The target is a DUF2795 domain-containing protein from Cupriavidus.

Target sequence: MTTRTKQDHGTRSQAGEQGGKSGGGEDTGMPNPIELQRALKGVDYPASRDQLLDKAREAGADASITEALEGIPDREYEDPAQVSEAVAHKR

Starting nanobody, numbered sequentially along the chain: QVQLQESGGGLVQAGGSLRLSCAASGRTSGIYIMGWFRQAPGKEREFVAAIFTKSGSTNYADSVKGRFTISRDNAKNTVYLQMNSLKPEDTAVYYCAALQQGTGYDSDIYWGQGTQVTVSS

Predicted structure:
């Protein structure tokens, strides 16, 4: 006894863009690397991830930068280059 | 300190290609990222692409991903931006940039003088 209840909506609900492939893998590459370093200007290194995030928010960095910083490992960073590498390698 | 010299700009039809070059000279030790930015009239300078000089990792703005490729030669003091499938919206002055680790733990940022790219429809 099958119930086809209703409907499968399956219908057209939306043209499902199949594959909306666009940037799926969310290029997890670096956001704008110069804006990252501008947002971190004046950080006292070594610095923790939370200190980097606090500095970026204080500088008014946009979401792409703060989201990238939230994704780096939670540890101390010795200099700006280490931060940029971590942002580029997050994931 | 660091001098950046771009070349390769010009006028090209939509759908065409150009390759930009940027040569770094001077005290280049400590440069850890090189990249490209662009500024169209009336707009702010925006990020295009970057490459890490040590690892070779690359990153792109969404608007150019799949069409532009940044690369670096073995001498590691010159980067290239191959621009394919150009659109009129890519018209801008393109600037090379470099980030160098400074002595006070801030990064120093250097810019080239820019090269014009004009894409006609």
């Amino acid at each position: 006894m099958t119930t086809r209840t209703k409907q499968d909506h399956g219908t057209r609900s939306q043209a499902g863009e199949q594959g909306g492939k666009s940037g799926g893998g969310e290029d997890t590459g670096m956001p704008n690397p110069i804006e990252l370093q501008r947002a971190l200007k004046g950080v006292d290194y070594p610095a923790s991830r939370d200190q980097l995030l606090d500095k970026a928010r204080e500088a008014g960095a946009d979401a792409s930068i703060t989201e990238a910083l939230e994704g780096i490992p939670d540890r101390e960073y010795e200099d700006p280059a280490q931060v940029s590498e971590a942002v580029a390698h997050k994931r | 300190q660091v001098q950046l010299q771009e070349s390769g700009g010009g006028l090209v039809q939509a759908g065409g290609s150009l390759r930009l070059s940027c040569a770094a000279s001077g005290r280049t030790s400590g440069i850890y990222i090189m990249g490209w930015f662009r500024q169209a009239p009336g707009k702010e300078r925006e990020f295009v692409a970057a490459i890490f000089t040590k690892s070779g990792s690359t990153n792109y703005a969404d608007s150019v991903k799949g069409r532009f490729t940044i690369s670096r030669d073995n001498a590691k003091n010159t980067v290239y931006l191959q621009m394919n499938s150009l659109k009129p919206e890519d018209t801008a002055v393109y600037y090379c940039a470099a980030l160098q680790q400074g002595t006070g733990y801030d990064s120093d940022i250097y810019w080239g003088q820019g090269t014009q790219v004009t894409v006609s429809s």

All structures and effects described here come from a prediction model, and real binding may differ.

The first mutant, Y32V + Q101A, is predicted to be severely damaging. In the starting nanobody, Tyr32 of CDR1 rests against the target's Ala81, while Gln101 of CDR3 only grazes Asp79, Pro80 and Ala81. Shortening both probably leaves this patch poorly covered, and the model can no longer place the binder reliably. The starting sequence remains the working design.

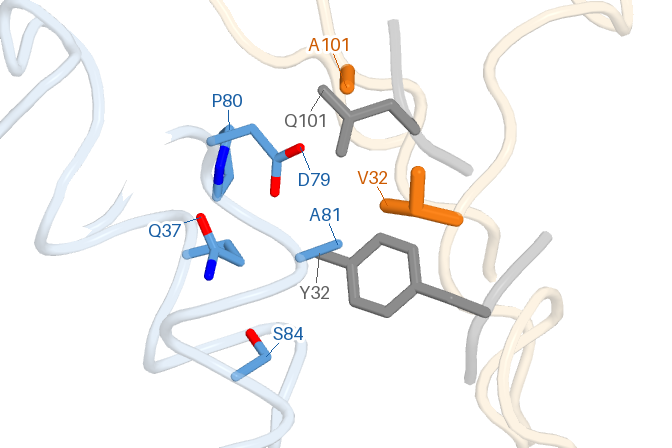
Y32V + Q101A near target Asp79, Pro80 and Ala81, with old side chains in gray, new ones in orange and target residues in blue. In every panel, a dashed line is a polar contact in that particular model; the text counts only contacts that most of the models share.

With D106Q, predicted binding is essentially unchanged. Asp106 in CDR3 hydrogen-bonds to the backbone of target Gly42, and glutamine does the same, so this contact does not seem to need a negative charge. Framework Phe37 loses touch with target Asn32 at no apparent cost. The swap is not kept.

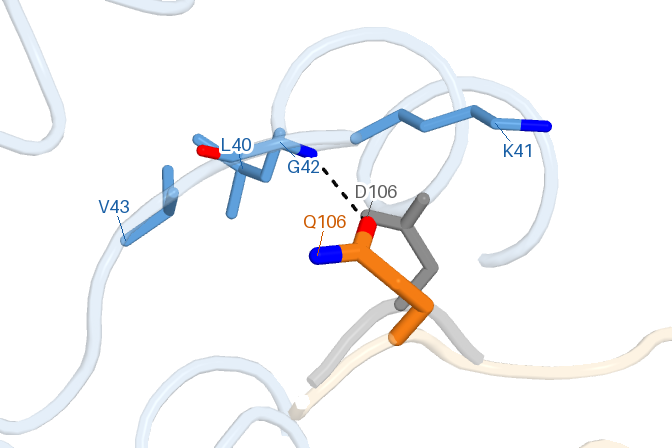
D106Q beside target Lys41 and Gly42, with the old binder laid onto the new pose.

F52I + I109L is predicted to be tolerated, without a gain. Phe52 in CDR2 covers target Met30, Ser84, Glu85 and Ala88, and isoleucine keeps all but Met30. In CDR3, Leu109 meets target Ile34 just as Ile109 does. As the pose shifts, the binder's Tyr32 picks up target Gln37 and its Trp111 leaves Ile34. These hydrophobic exchanges appear to balance out, and the working design stays as it is.

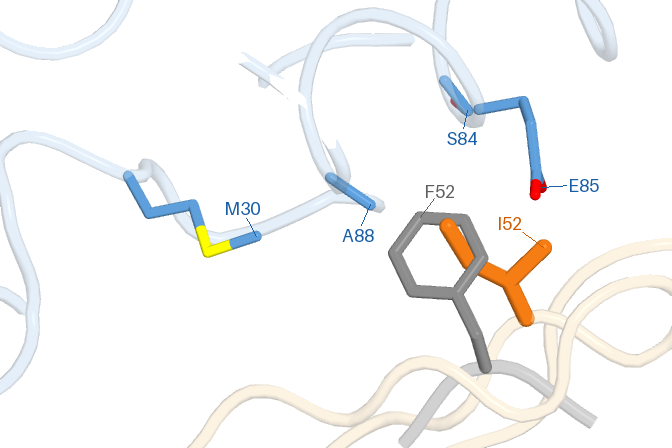
F52I against target Met30, Ser84, Glu85 and Ala88.

F52G is expected to be a much weaker binder. Glycine removes the whole side chain that lies across target Met30, Ser84, Glu85 and Ala88, and no dependable binding mode emerges. Since isoleucine is accepted here, the position probably needs hydrophobic bulk more than an aromatic ring. Phe52 stays.

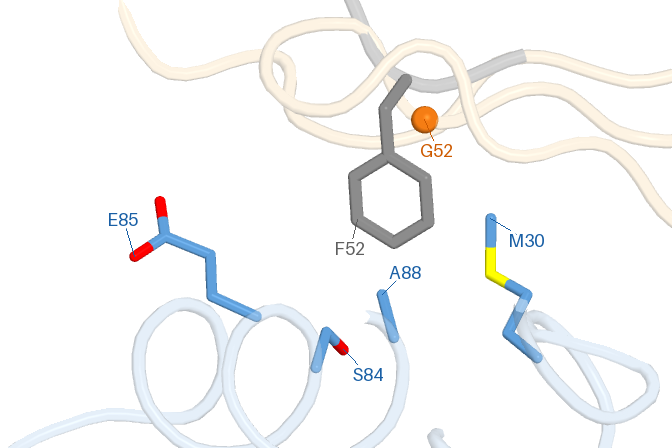
F52G with target Met30, Ser84, Glu85 and Ala88.

The CDR3 mutant L99M + I109Y is predicted to be neutral. Met99 takes over the contacts of Leu99 with target Ile34 and Gln37, and Tyr109 leans on Ile34 as isoleucine does. Framework Phe47 lets go of target Asn32. This helix face seems to accept different hydrophobic shapes without rewarding the extra size, and neither swap is carried forward.

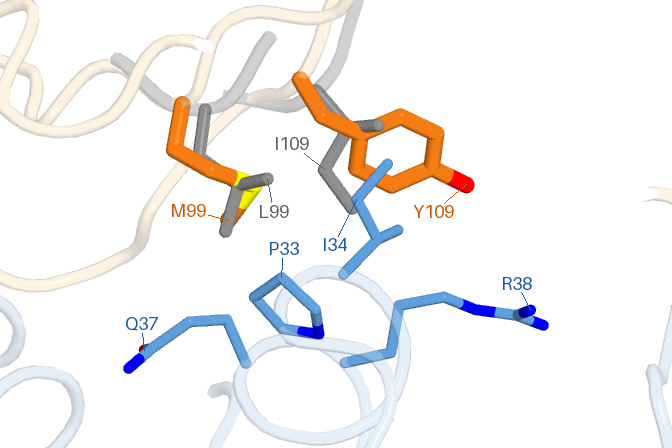
L99M + I109Y around target Pro33, Ile34, Gln37 and Arg38.

Predicted binding is reduced for D106E + S107Q. These CDR3 neighbors normally supply the hydrogen bond to the target's Gly42 backbone and a close contact with its Gln37. With both lengthened, the binder's placement becomes uncertain. Glutamine fits at 106, so length there is an unlikely explanation, and crowding at 107 is plausible but not isolated. Both swaps are dropped.

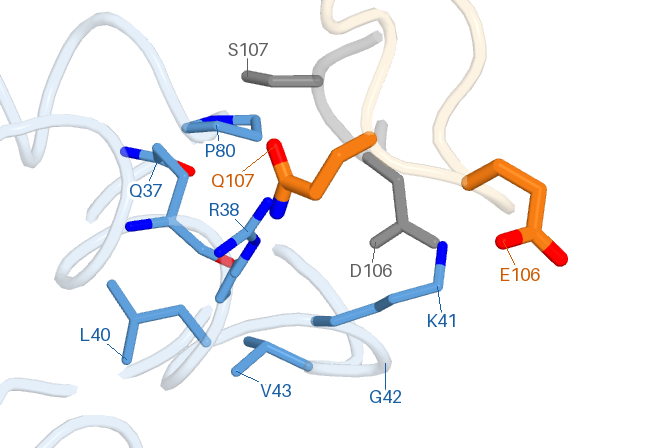
D106E + S107Q near target Gln37, Lys41 and Gly42, with the mutant laid onto the earlier design's pose.

Y32I is predicted to be tolerated. The tyrosine's contact with target Ala81 disappears, and isoleucine only brushes target Gln37. The nanobody adopts a different pose, however, so this says little about whether isoleucine could replace the ring in the original arrangement. The working design keeps Tyr32.

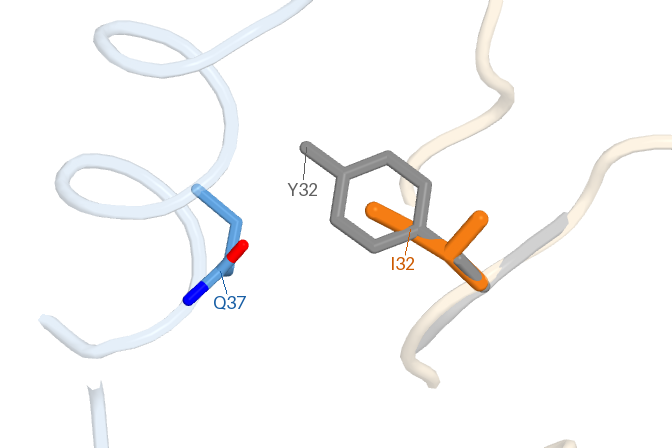
Y32I near target Gln37, with the old binder laid onto the new pose.

S57N + Q101V is predicted to be beneficial. Ser57 in CDR2 hardly reaches target His89, whereas the longer asparagine hydrogen-bonds to it. Val101 replaces the glutamine's glancing contacts with a proper fit against target Pro80, a natural partner for a small hydrophobic group. The binder's Phe47 loses target Asn32. Either swap could account for the gain, and the pair becomes the working design.

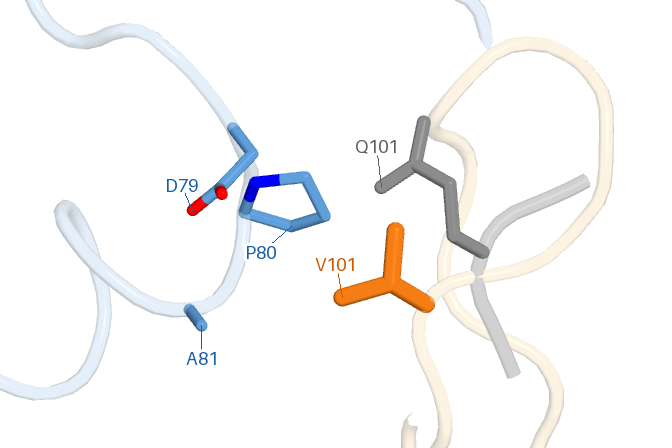
Q101V beside target Asp79, Pro80 and Ala81.

K54R improves predicted binding further. Lys54 in CDR2 has no consistent partner, but arginine forms a salt bridge with target Asp79 and lies against Ala81. The charge is the same, so the advantage presumably comes from the reach and broad hydrogen-bonding edge of the guanidinium group. Arg54 joins the working design.

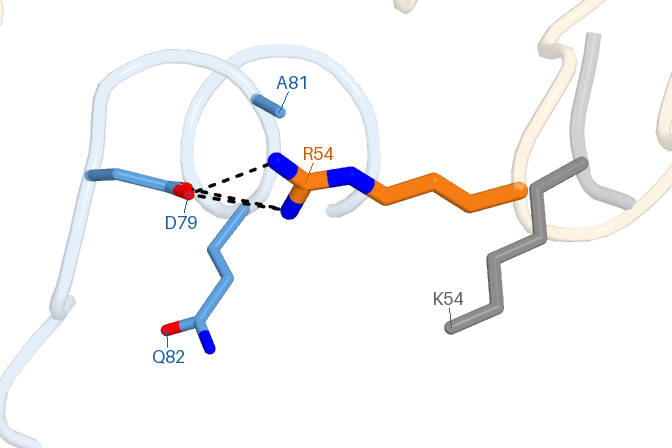
K54R with target Asp79, Ala81 and Gln82.

Next door, S55G is predicted to be strongly deleterious. The binder's Ser55 hydrogen-bonds to target Glu85, and glycine makes no lasting contact. The loss spreads along CDR2: Arg54 leaves Asp79 and Ala81, and Asn57 gives up a hydrogen bond it makes to Glu85 in the working design. Glycine may make the loop too flexible to hold its neighbors in place, so Ser55 is retained.

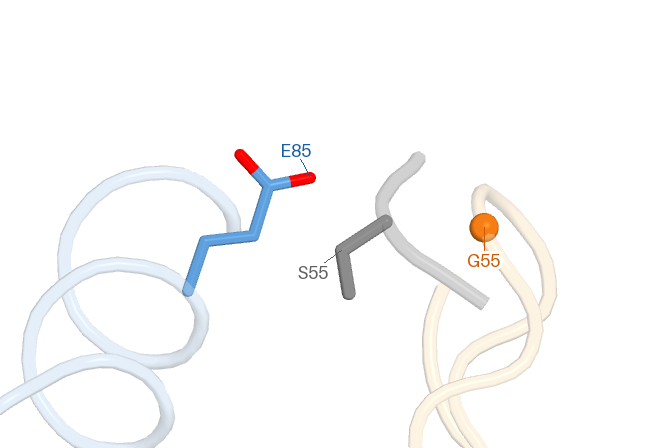
S55G opposite target Glu85.

Y105K + I109E is expected to be a much stronger binder. Tyr105 in CDR3 sits against target Tyr45 and Asp79; lysine keeps Tyr45 and hydrogen-bonds to the backbone of Glu78. Glu109 preserves the contact with target Ile34 and adds a salt bridge to Arg38, which a hydrophobic residue cannot offer.

Between them, the binder's Ser107 trades its hydrogen bond to target Gln37 for a backbone hydrogen bond to Lys41 and a contact with Pro80, while Asp108 pairs with Lys41. Better charge matching probably seats the whole loop more snugly, though neither swap is tested alone. Both enter the working design.

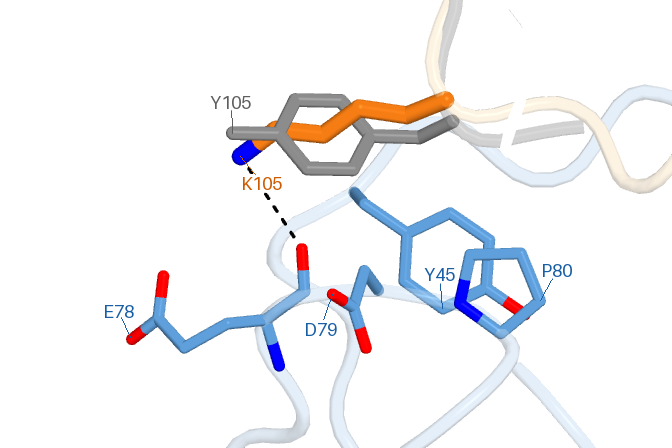
Y105K near target Tyr45, Glu78, Asp79 and Pro80.

Y32V on its own is predicted to be highly damaging. By now the binder's Tyr32 spans target Pro80 and Ala81, and valine reaches only Ala81. The pose shifts, pulling the binder's Phe37 and Leu99 off target Pro33 and Arg54 off Ala81. The ring appears to brace this particular pose, consistent with the earlier isoleucine being tolerated in a different one. Tyr32 stays.

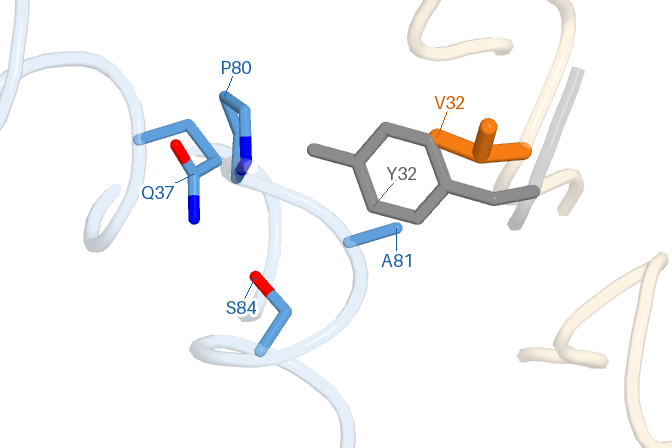
Y32V with target Gln37, Pro80, Ala81 and Ser84.

For L99I + E109L, predicted binding is sharply reduced. Leu99 contacts target Pro33 and Ile34, whereas isoleucine keeps Pro33 and exchanges Ile34 for Gln37. Leu109 still touches Ile34 but cannot pair with Arg38. The pose moves, and new hydrogen bonds from the binder's Ser107 to Gln37 do not compensate. The missing salt bridge is a likely cause, although branching near the backbone at 99 may contribute. Neither swap is kept.

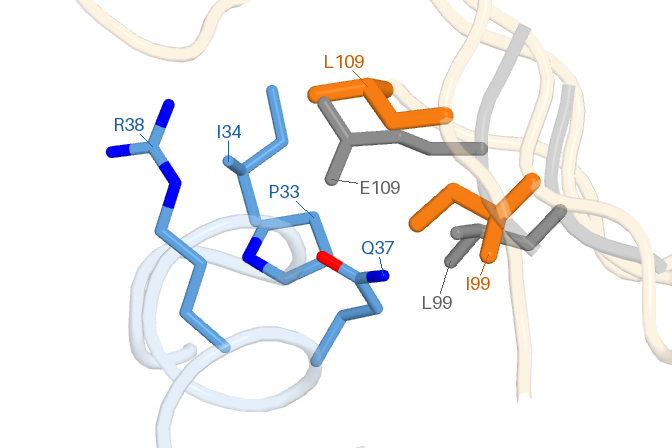
L99I + E109L around target Pro33, Ile34, Gln37 and Arg38.

Y32V + S107W is also expected to bind far more weakly. Val32 again loses target Pro80. Trp107 keeps the backbone hydrogen bond to Lys41 and spreads over Gln37, Arg38 and Lys41, but gives up the serine's contact with Pro80. In the shifted pose, the binder's Phe47 regains target Asn32, while Phe37, Arg54 and Asn59 lose Pro33, Ala81 and Met30, respectively. Y32V is already very costly alone, so all we learn about tryptophan is that it does not rescue it. The mutant is set aside.

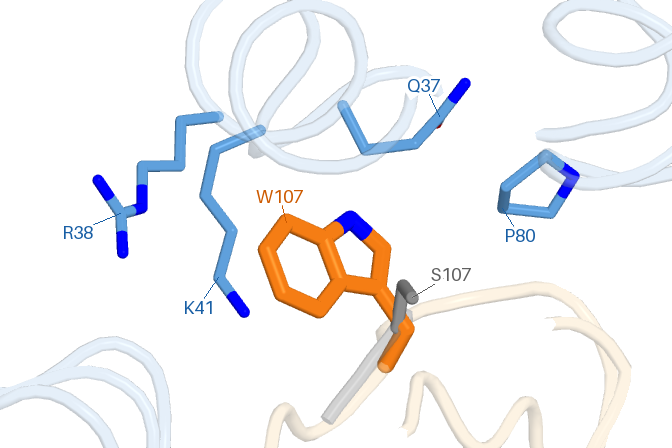
S107W against target Gln37, Arg38, Lys41 and Pro80, with the old binder laid onto the new pose.

The CDR1 swap I33K is predicted to be very deleterious. The binder's Ile33 only skims target Pro33 and Ser84. Lysine contacts target Glu76 and forms a salt bridge with it, but in a different pose altogether. A charge may be hard to accommodate where isoleucine sits in the working arrangement, and the new ion pair does not make up for the change. Ile33 is retained.

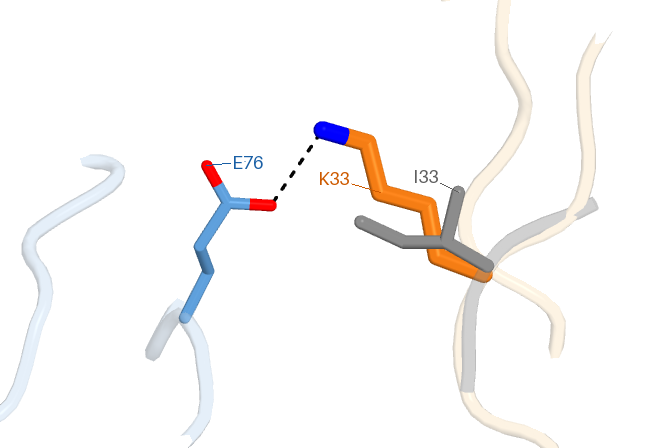
I33K with target Glu76, with the old binder laid onto the new pose.

S55N + K105Y leaves predicted binding about unchanged. Asn55 loses the serine's hydrogen bond and only grazes target Glu85, but Arg54 gains a salt bridge there while leaving Ala81. Tyr105 keeps target Tyr45 and exchanges the Glu78 backbone bond for contact with Asp79. The binder's Tyr32 and Ser107 both gain hydrogen bonds to target Gln37.

The Ser55 hydrogen bond thus seems replaceable, which favors loop flexibility as the trouble with glycine. Lys105 also looks dispensable, hinting that Glu109 supplies more of their joint gain, though the accompanying swap clouds that comparison. The working design is unchanged.

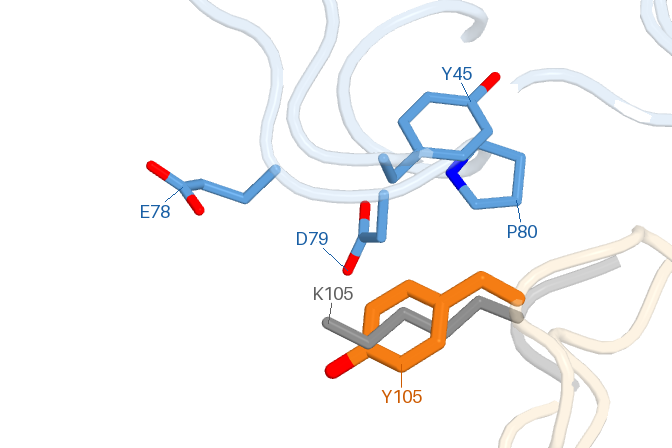
K105Y near target Tyr45, Glu78, Asp79 and Pro80.

S107V is predicted to be damaging. Valine retains the serine's contacts with target Gln37 and Pro80 but loses the backbone hydrogen bond to Lys41. As the pose shifts, the binder's Asp106 releases Gly42, Leu99 leaves Pro33, and Tyr32 trades Pro80 for a hydrogen bond to Ser84. Tryptophan keeps the Lys41 bond, so its loss here probably reflects valine's branched shape more than its size. Ser107 stays.

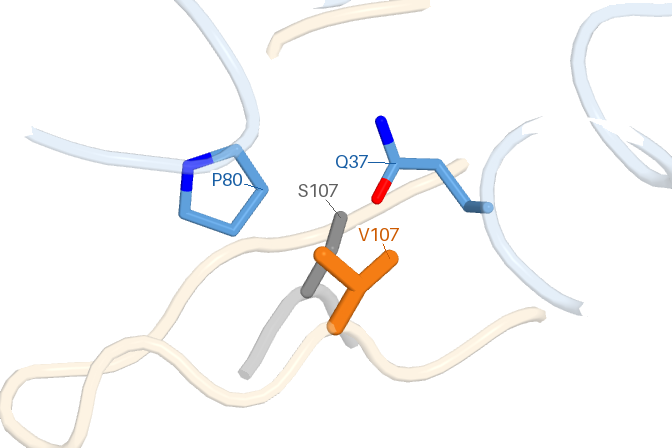
S107V with target Gln37 and Pro80.

The best design overall carries K54R + S57N + Q101V + Y105K + I109E. It has a confidently modelled interface and is expected to be a much stronger binder than the starting nanobody.

Final sequence: QVQLQESGGGLVQAGGSLRLSCAASGRTSGIYIMGWFRQAPGKEREFVAAIFTRSGNTNYADSVKGRFTISRDNAKNTVYLQMNSLKPEDTAVYYCAALQVGTGKDSDEYWGQGTQVTVSS

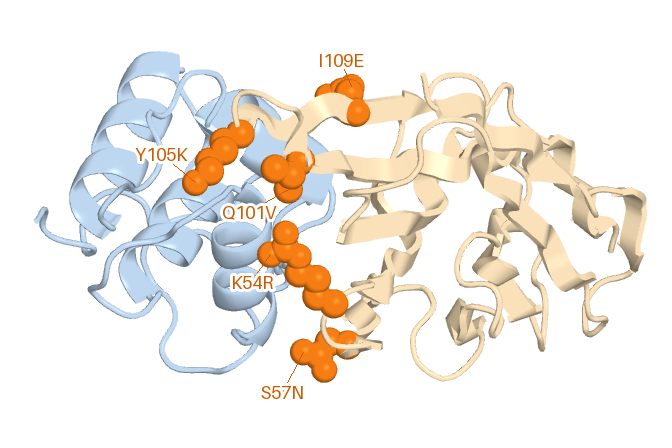
The whole final complex, with the target in pale blue, the binder in pale orange and side chains that differ from the start as orange spheres.

For this target, the predictions favor hydrophobic cover over two helical patches. The target's Pro33 and Ile34 are covered by the binder's Leu99 and framework Phe37, Phe47 and Trp111. On the other helix, target Pro80 and Ala81 suit a large ring at binder position 32, with Val101 alongside, while Ser84, Glu85 and Ala88 call for a substantial hydrophobic side chain at 52, either phenylalanine or isoleucine.

Around these patches, the predictions favor complementary charges: Arg54 for target Asp79, Asp108 for Lys41, and Glu109, which pairs with Arg38 while still touching Ile34. Polar residues fit at binder positions 55 and 57, facing Glu85 and His89, and at 106, facing the Gly42 backbone. Position 105 appears to accept lysine or tyrosine against target Tyr45, and serine is the best-supported choice at 107.

The swaps to avoid, by these predictions, are glycine at 52 or 55, valine at 32 or 107, lysine at 33, and probably any that removes the acid at 109. New contacts tend to help when the surrounding ones survive, and offer little when they come with a displaced binder.